Shaping a nanobody against a Magnetococcaceae carrier domain

The surface this nanobody covers is made of helices and neighbouring loops on a carrier domain-containing protein from Magnetococcaceae. It mixes exposed hydrophobic side chains with small polar and acidic ones. Nothing here comes from a binding measurement: every structure and outcome is computed.

Target sequence: MQQATIAAILAEAITELNRQLPAESRLQSQDSETILVGEGGVLDSLSLITLFVAVEEQLQEQLDLSLSLLDAMADEGNMAHFHTLGRLTQWLVEQA

Starting nanobody: QVQLQESGGGLVQAGGSLRLSCAASGRTFSINTRGWFRQAPGKEREFVAAILLRNGSTNYADSVKGRFTISRDNAKNTVYLQMNSLKPEDTAVYYCAAIGFSPEDPFKLYWGQGTQVTVSS

Here is the predicted structure of the unmutated complex.
């Protein structure tokens, strides 16, 4: 149940981010291999902050899960979890 | 290594205004985005505003849109948060943030020490 909720939160946050971006800057896919952070990624740092803030708000609202994704990503031990949408989804399920 | 110093906090009456400043020093050449977050006692830190240094693009939390404005002075490595029409609900410690990309690490996040803003009714 929480995996499906987390996947929906991420999908809606990406959809909303894309609405705010010019077409050429949008994430072109939303599968598990979609790169969010790191080499090969297309998001700038403002877009990443925007996405993660939206996700944090929904995790708190829907799951009562209080996480700072920005702080977690800045910890070098956690960086790999944020590389792709699939890895972030799996990591969030483990935090819930 | 980047150091951030906030200033401009204080006590203000509801409906009033404050202007926060955040000066950056150290290895700032790789910083691309600056932002403001806030944390009230017993609550999680929440996003307020951010600005992309390259072109000045901004984003704001819904709760502050139309009342707060983020701006920058790249020559001084300083960002500002103009806070107008302040409400008691804006009471918090305000933190500035710097986000950077470097050759060794694709993402870095730095936080300031925070400055208290208190809005009384």
């Amino acid at each position: 149940m929480q995996q499906a909720t987390i996947a929906a939160i991420l999908a809606e946050a990406i959809t909303e981010l894309n609405r705010q971006l010019p077409a050429e800057s949008r994430l072109q896919s939303q599968d598990s291999e979609t790169i969010l952070v790191g080499e090969g990624g297309v998001l700038d740092s403002l877009s990443l902050i925007t996405l993660f803030v939206a996700v944090e708000e929904q995790l708190q609202e829907q799951l009562d899960l209080s996480l700072s994704l920005l702080d977690a990503m800045a910890d070098e031990g956690n960086m790999a979890h944020f590389h792709t949408l699939g890895r972030l989804t799996q990591w969030l399920v483990e935090q819930a | 290594q980047v150091q951030l110093q906030e200033s401009g906090g204080g006590l203000v009456q509801a409906g009033g205004s404050l202007r926060l400043s955040c000066a950056a020093s150290g290895r700032t050449f790789s910083i691309n985005t600056r932002g403001w977050f806030r944390q009230a006692p017993g609550k999680e830190r929440e996003f307020v505003a951010a600005i992309l240094l390259r072109n000045g693009s901004t984003n704001y939390a819904d709760s502050v849109k139309g009342r707060f404005t983020i701006s920058r002075d790249n020559a001084k490595n300083t960002v500002y948060l103009q806070m107008n029409s302040l409400k008691p609900e804006d009471t918090a410690v305000y933190y500035c943030a710097a986000i950077g990309f470097s050759p060794e690490d694709p993402f870095k996040l730095y936080w300031g020490q925070g400055t208290q803003v208190t809005v009384s009714s």

Residues are numbered sequentially along each chain, with no antibody numbering scheme. Target residues are always marked as such, and all others belong to the binder. Each step is made on the baseline, the best design so far, and compared with it.

1. Q: L109 in CDR3 rests against target L70 and A74. Does L109I improve complementarity at the interface? A: No, predicted binding worsens, and the baseline stays. The variant cannot be placed reliably, so its contacts are unknown. Isoleucine is as hydrophobic as leucine but branches nearer the backbone, which suggests that shape matters here.

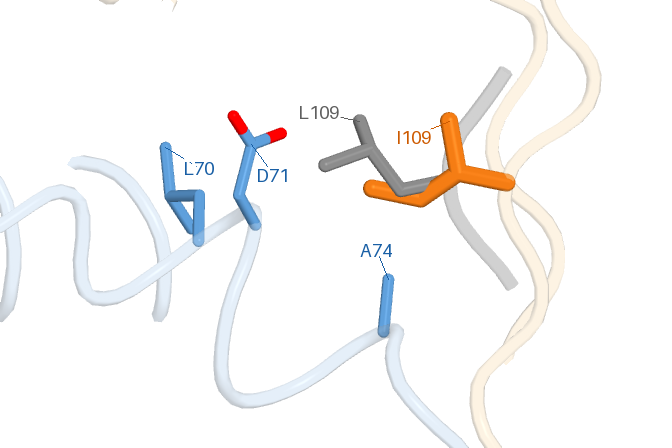
L109I beside target L70, D71 and A74, with the old side chain in gray, the new one in orange and target residues in blue. Here and below, any dashes link polar atoms that lie close in one sampled model; the text counts only contacts that most of the models share.

2. Q: Neither G100 nor D105 in CDR3 keeps a steady hold on the target. How does G100H+D105G change binding? A: It boosts predicted binding, and both mutations enter the baseline. H100 still makes no lasting contact, and G105 only grazes target M79, so the contacts explain little. Removing a negative charge near an acidic surface may help, as may a change in loop shape, but neither mutation is tested alone.

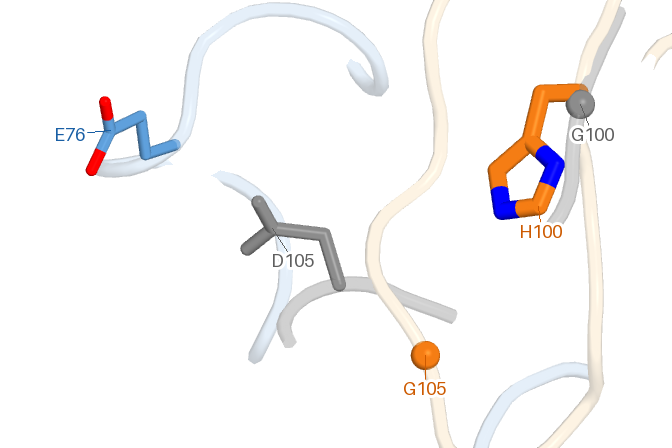
G100H+D105G, shown with target E76.

3. Q: In CDR3, I99 leans on target I49, while F101 lies across target V37, D44, S45 and L48. Could I99Y+F101W raise predicted affinity? A: No, it is predicted to reduce binding sharply, and the pair is dropped. No trustworthy binding mode emerges. Both side chains grow and gain a polar group, so crowding or a buried, unpaired hydrogen-bond donor could be responsible, at either position.

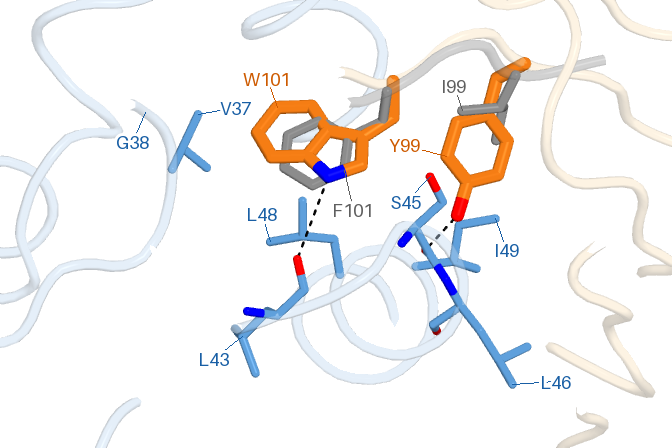
I99Y+F101W among target V37, G38, L43, S45, L46, L48 and I49.

4. Q: A50 in CDR2 brushes target L46, and F107 in CDR3 nestles against target L48, M73, A74 and M79. Does A50K+F107L make a better fit? A: No, predicted binding is far worse, so the baseline holds. The model cannot settle on a complex. Lysine brings a long, charged side chain toward a leucine, while L107 offers less surface to a broad hydrophobic patch, and either could account for the loss.

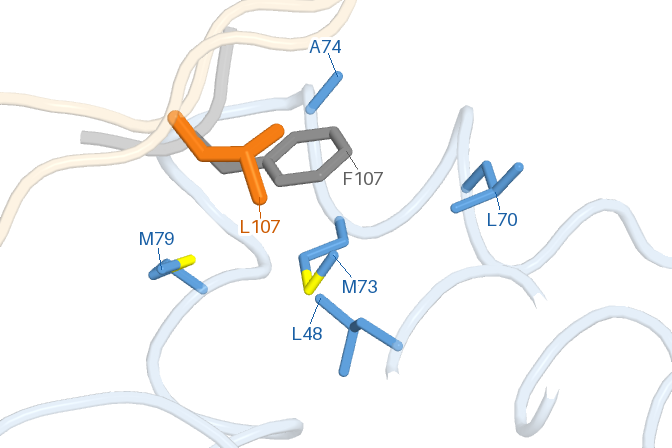
F107L, laid onto the earlier design's pose, with target L48, L70, M73, A74 and M79.

5. Q: In CDR2, I51 has slight contact with target L46, and N59 hydrogen-bonds to target T50. What does I51F+N59Y do to binding? A: It erodes predicted binding severely and is set aside. The variant's position on the target is uncertain. Tyrosine may be too long to reproduce the asparagine's bond, or phenylalanine may disturb the base of the loop, where position 51 usually points into the nanobody's core.

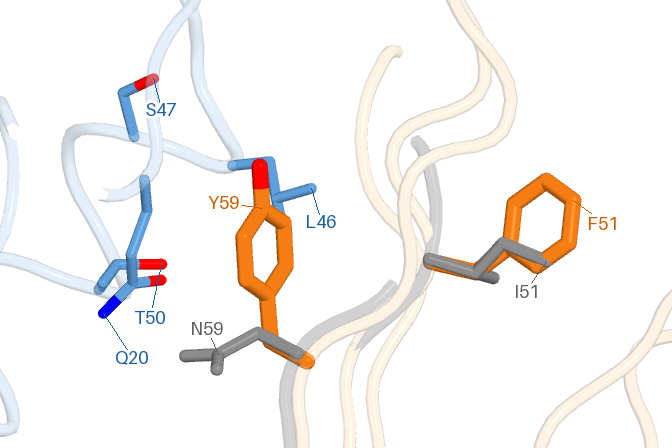
I51F+N59Y, laid onto the earlier design's pose, with target Q20, L46, S47 and T50.

6. Q: T33 in CDR1 hydrogen-bonds to target S45 and sits against target I49. Could T33A strengthen predicted binding? A: No, it is expected to weaken binding greatly, and T33 stays. No dependable complex is predicted. Because this mutation comes alone, the loss belongs to position 33. Threonine's hydroxyl and methyl groups plausibly suit adjoining polar and nonpolar partners, and alanine lacks both branches.

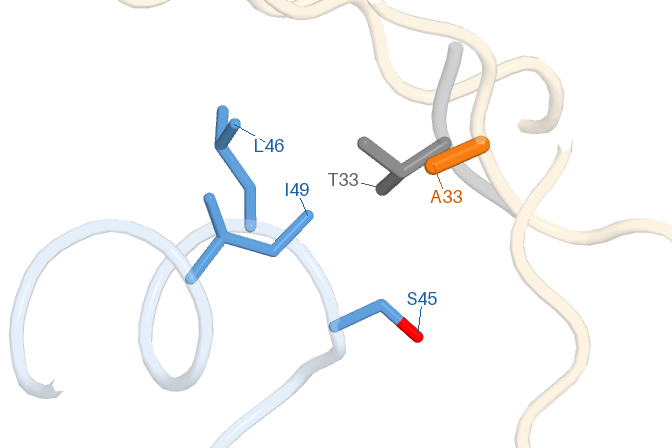
T33A next to target S45, L46 and I49.

7. Q: T33 meets target S45 and I49, and P103 in CDR3 forms backbone hydrogen bonds with target G38 and E39. Does T33L+P103R improve complementarity? A: No, predicted binding falls steeply, and neither mutation is kept. The docking is unreliable. Leucine, like alanine, has no hydroxyl, which fits a need for threonine's polar group. Losing proline could also loosen CDR3, so the blame cannot be assigned.

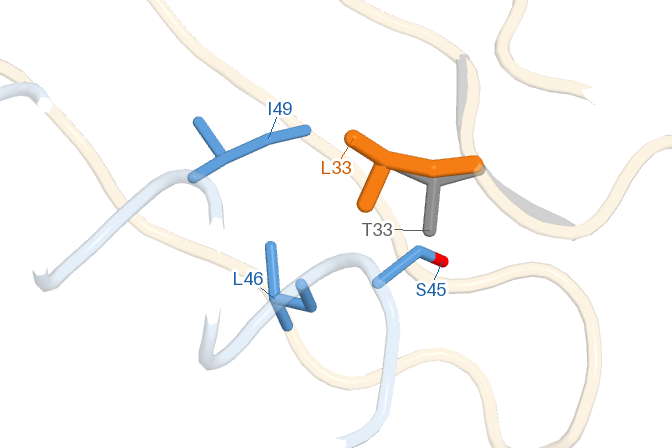
T33L, laid onto the earlier design's pose, with target S45, L46 and I49.

8. Q: P103 pairs its backbone with target G38 and E39, while E104 holds a negative charge near that same glutamate. How does P103I+E104D affect binding? A: It erodes predicted binding, leaving the baseline in place. I103 only skims target G38, E39, G40 and G41, without the backbone bonds, and D104 still faces the like charge. Proline's ring may hold the loop in a shape that favors pairing, though the shorter acid could also contribute.

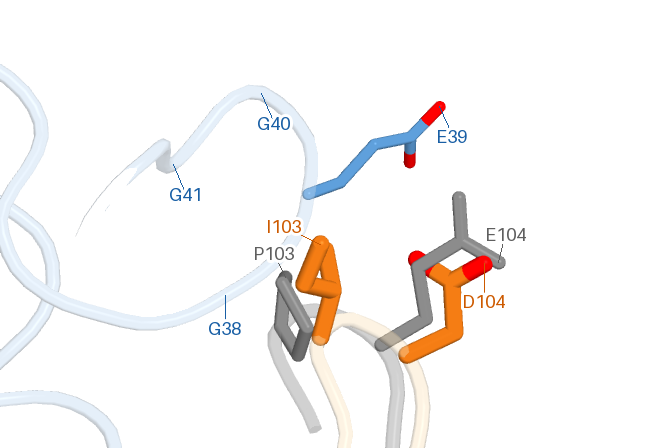
P103I+E104D alongside target G38, E39, G40 and G41.

9. Q: N32 in CDR1 lightly meets target S45, and L52 in CDR2 presses against target L46. Could N32Y+L52G increase predicted affinity? A: No, it is predicted to cut binding drastically, and the pair is discarded. The model finds no convincing arrangement. A tyrosine ring may be too bulky beside the serine, or glycine may leave a gap and make CDR2 too flexible.

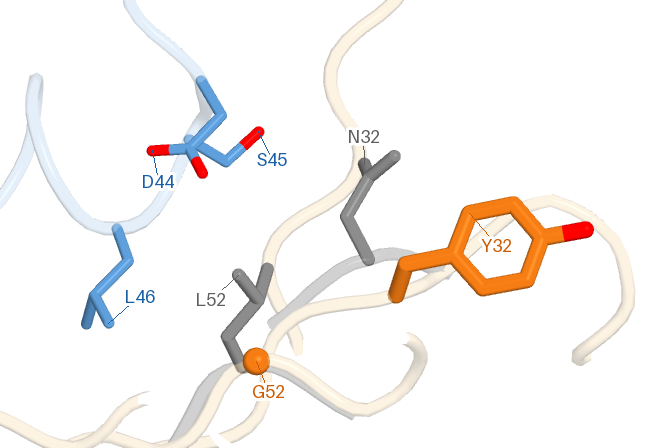
N32Y+L52G near target D44, S45 and L46.

10. Q: P103 makes backbone bonds to target G38 and E39, and F107 covers target L48, M73, A74 and M79. Does P103A+F107K give a closer match? A: No, predicted binding worsens greatly, so the baseline is unchanged. The complex is too uncertain to read. Placing a lysine charge on a hydrophobic patch is probably costly, but the proline is lost too, as in steps 7 and 8.

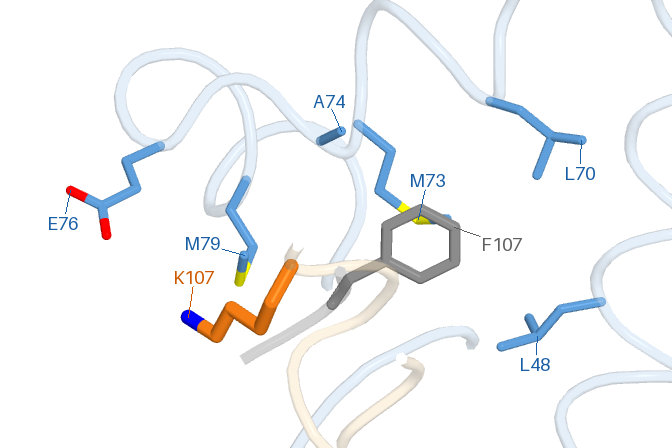
F107K with target L48, L70, M73, A74, E76 and M79.

11. Q: E104 lies near the like-charged target E39, and L109 now contacts target L70 and D71. What is the effect of E104P+L109T? A: It erodes predicted binding heavily and is not carried forward. No reliable placement results. Proline removes the charge but also removes a backbone NH and restricts the loop. Threonine branches near the backbone like the isoleucine of step 1, so it may repeat that poor fit.

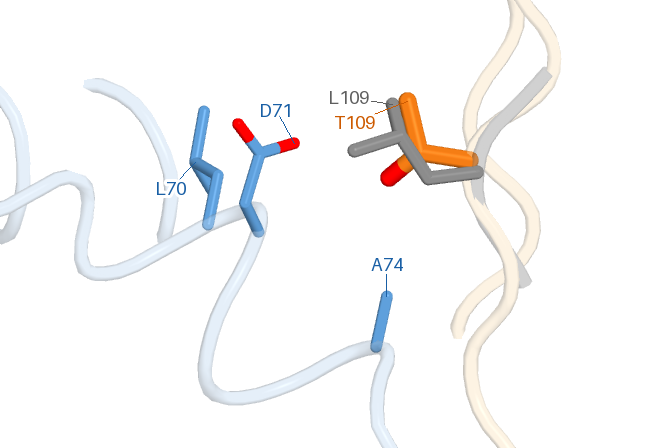
L109T, laid onto the earlier design's pose, with target L70, D71 and A74.

12. Q: L52 rests on target L46, whereas P106 in CDR3 has no consistent partner in the baseline. Could L52D+P106S boost predicted affinity? A: Yes, it is expected to boost binding, and this becomes the baseline. D52 sits near target D44, a pairing that should repel, and S106 makes no steady contact, so their own contacts do not explain the gain. Elsewhere, N59 now lies against target L46, hinting at a small rearrangement. A leucine at 52 appears dispensable, though neither mutation can claim the credit.

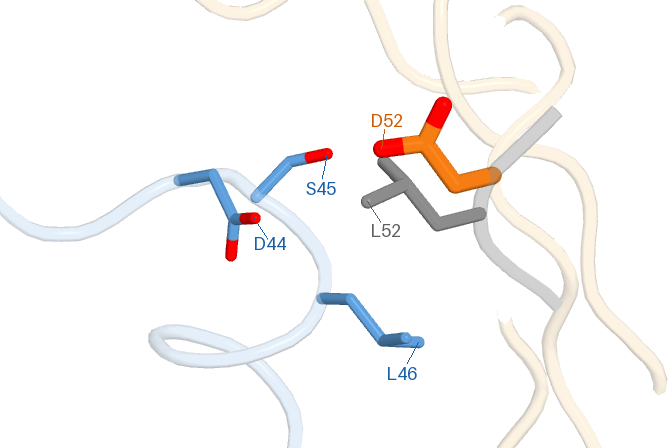
L52D beside target D44, S45 and L46.

13. Q: F101 spans target V37, D44, S45 and L48, while G105 just reaches target V37, G38 and M79. Does F101I+G105E improve the fit? A: No, predicted binding worsens, and the baseline stands. I101 retains only target L48, and E105 lies against target G38. T33 loses its hydrogen bond to target S45, and N59 loses its contact with target L46. Isoleucine may fill the site poorly, or restoring an acid at 105 may undo a benefit of step 2.

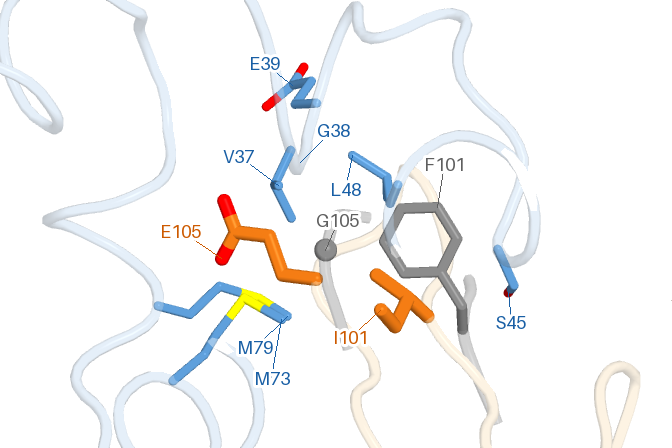
F101I+G105E among target V37, G38, E39, S45, L48, M73 and M79.

14. Q: F101 again starts against target V37, D44, S45 and L48. How does F101L alone change binding? A: It boosts predicted binding and joins the baseline. L101 keeps target D44, S45 and L48 while giving up target V37. E104 gains a backbone hydrogen bond with target E39, although N59 slips off target L46 and L109 off target A74. Leucine may let the loop settle better than an aromatic ring does, while reaching more of the site than isoleucine did.

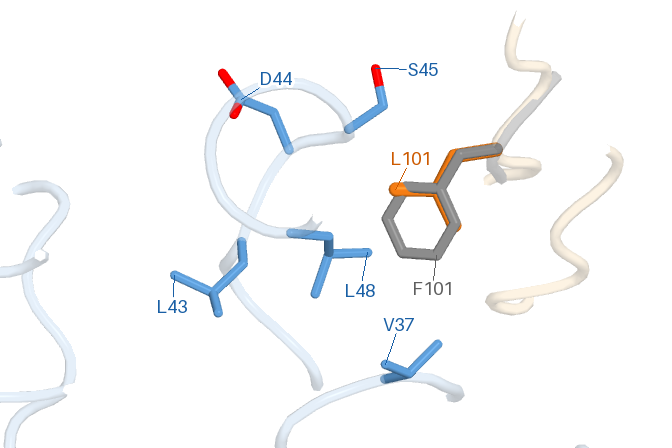
F101L with target V37, L43, D44, S45 and L48.

15. Q: N32 makes only glancing contact with target S45, and I99 leans on target I49. Could N32D+I99F tighten predicted binding? A: Yes, it is predicted to do so, and both mutations are adopted. D32 hydrogen-bonds to target S45, and F99 keeps the contact with target I49. A carboxylate is a good acceptor for serine, and a phenyl ring may cover the isoleucine more fully, but their shares are unknown. A ring is evidently tolerated at 99 here, so step 3 may have suffered from tyrosine's hydroxyl or from W101.

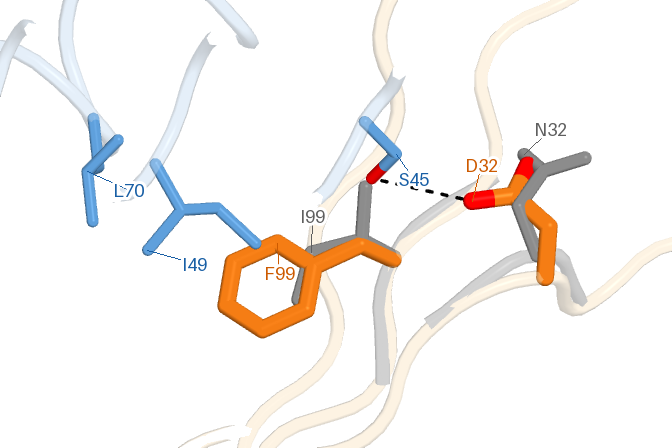
N32D+I99F shown with target S45, I49 and L70.

16. Q: N59 hydrogen-bonds to target T50, and S106 now brushes target M79. Does N59S+S106I improve complementarity? A: No, predicted binding is about the same, and the baseline is retained. S59 loses the bond and only grazes target L46 and T50, while I106 remains at the fringe of target M79. The bond may be worth little, or the two mutations may offset each other.

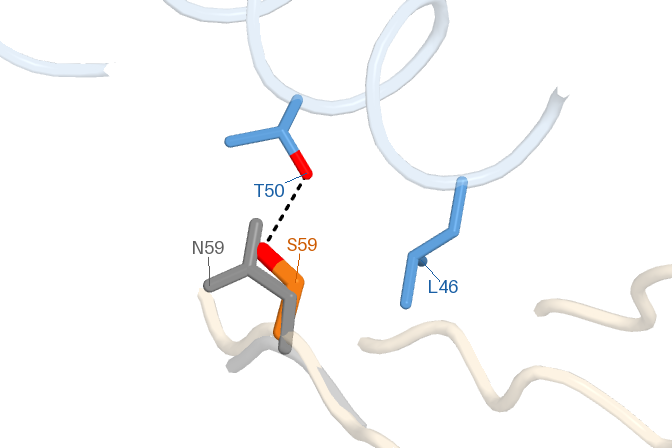
N59S next to target L46 and T50.

The best design overall comes from step 15 and carries N32D+L52D+I99F+G100H+F101L+D105G+P106S. Its predicted binding is far better than that of the start, and its interface is modelled with confidence.

Final nanobody: QVQLQESGGGLVQAGGSLRLSCAASGRTFSIDTRGWFRQAPGKEREFVAAIDLRNGSTNYADSVKGRFTISRDNAKNTVYLQMNSLKPEDTAVYYCAAFHLSPEGSFKLYWGQGTQVTVSS

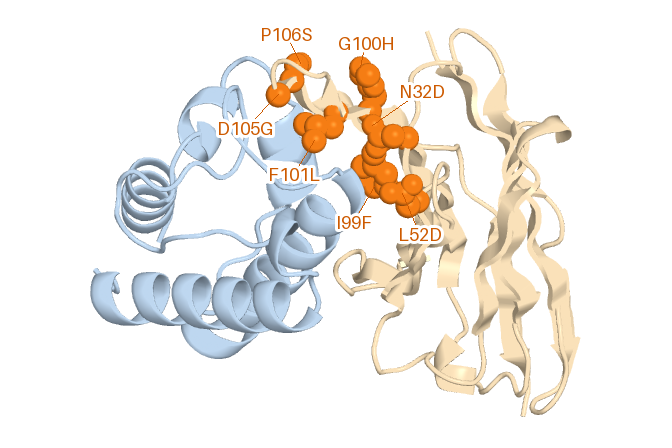
The whole final complex, with the target in pale blue, the binder in pale orange and side chains that differ from the start as orange spheres.

So what does this target want? The predictions favor small polar partners for target S45, with an aspartate at 32 and above all threonine at 33, which also contacts target L46 and I49. Around them, they favor hydrophobic side chains of particular shapes: F99 on target I49, L101 against target D44, S45 and L48, F107 on target M73 and A74, and L109 against target L70 and D71. They also favor keeping P103, in a CDR3 loop that pairs its backbone with target E39.

The framework, never varied here, supplies the rest of the modelled grip. F37 meets target L70, F47 meets target I49 and V53, R45 bonds to target S68 and forms a salt bridge with target D71, and W111 hydrogen-bonds to that same aspartate. Positions 59 and 106 appear to have more latitude.

The clearest predicted penalties come from removing threonine at 33 and putting isoleucine at 109. Evidence from paired mutations also argues, less firmly, against replacing P103 or F107, and against tyrosine at 32 or 59, lysine at 50, tryptophan at 101 or an acid at 105.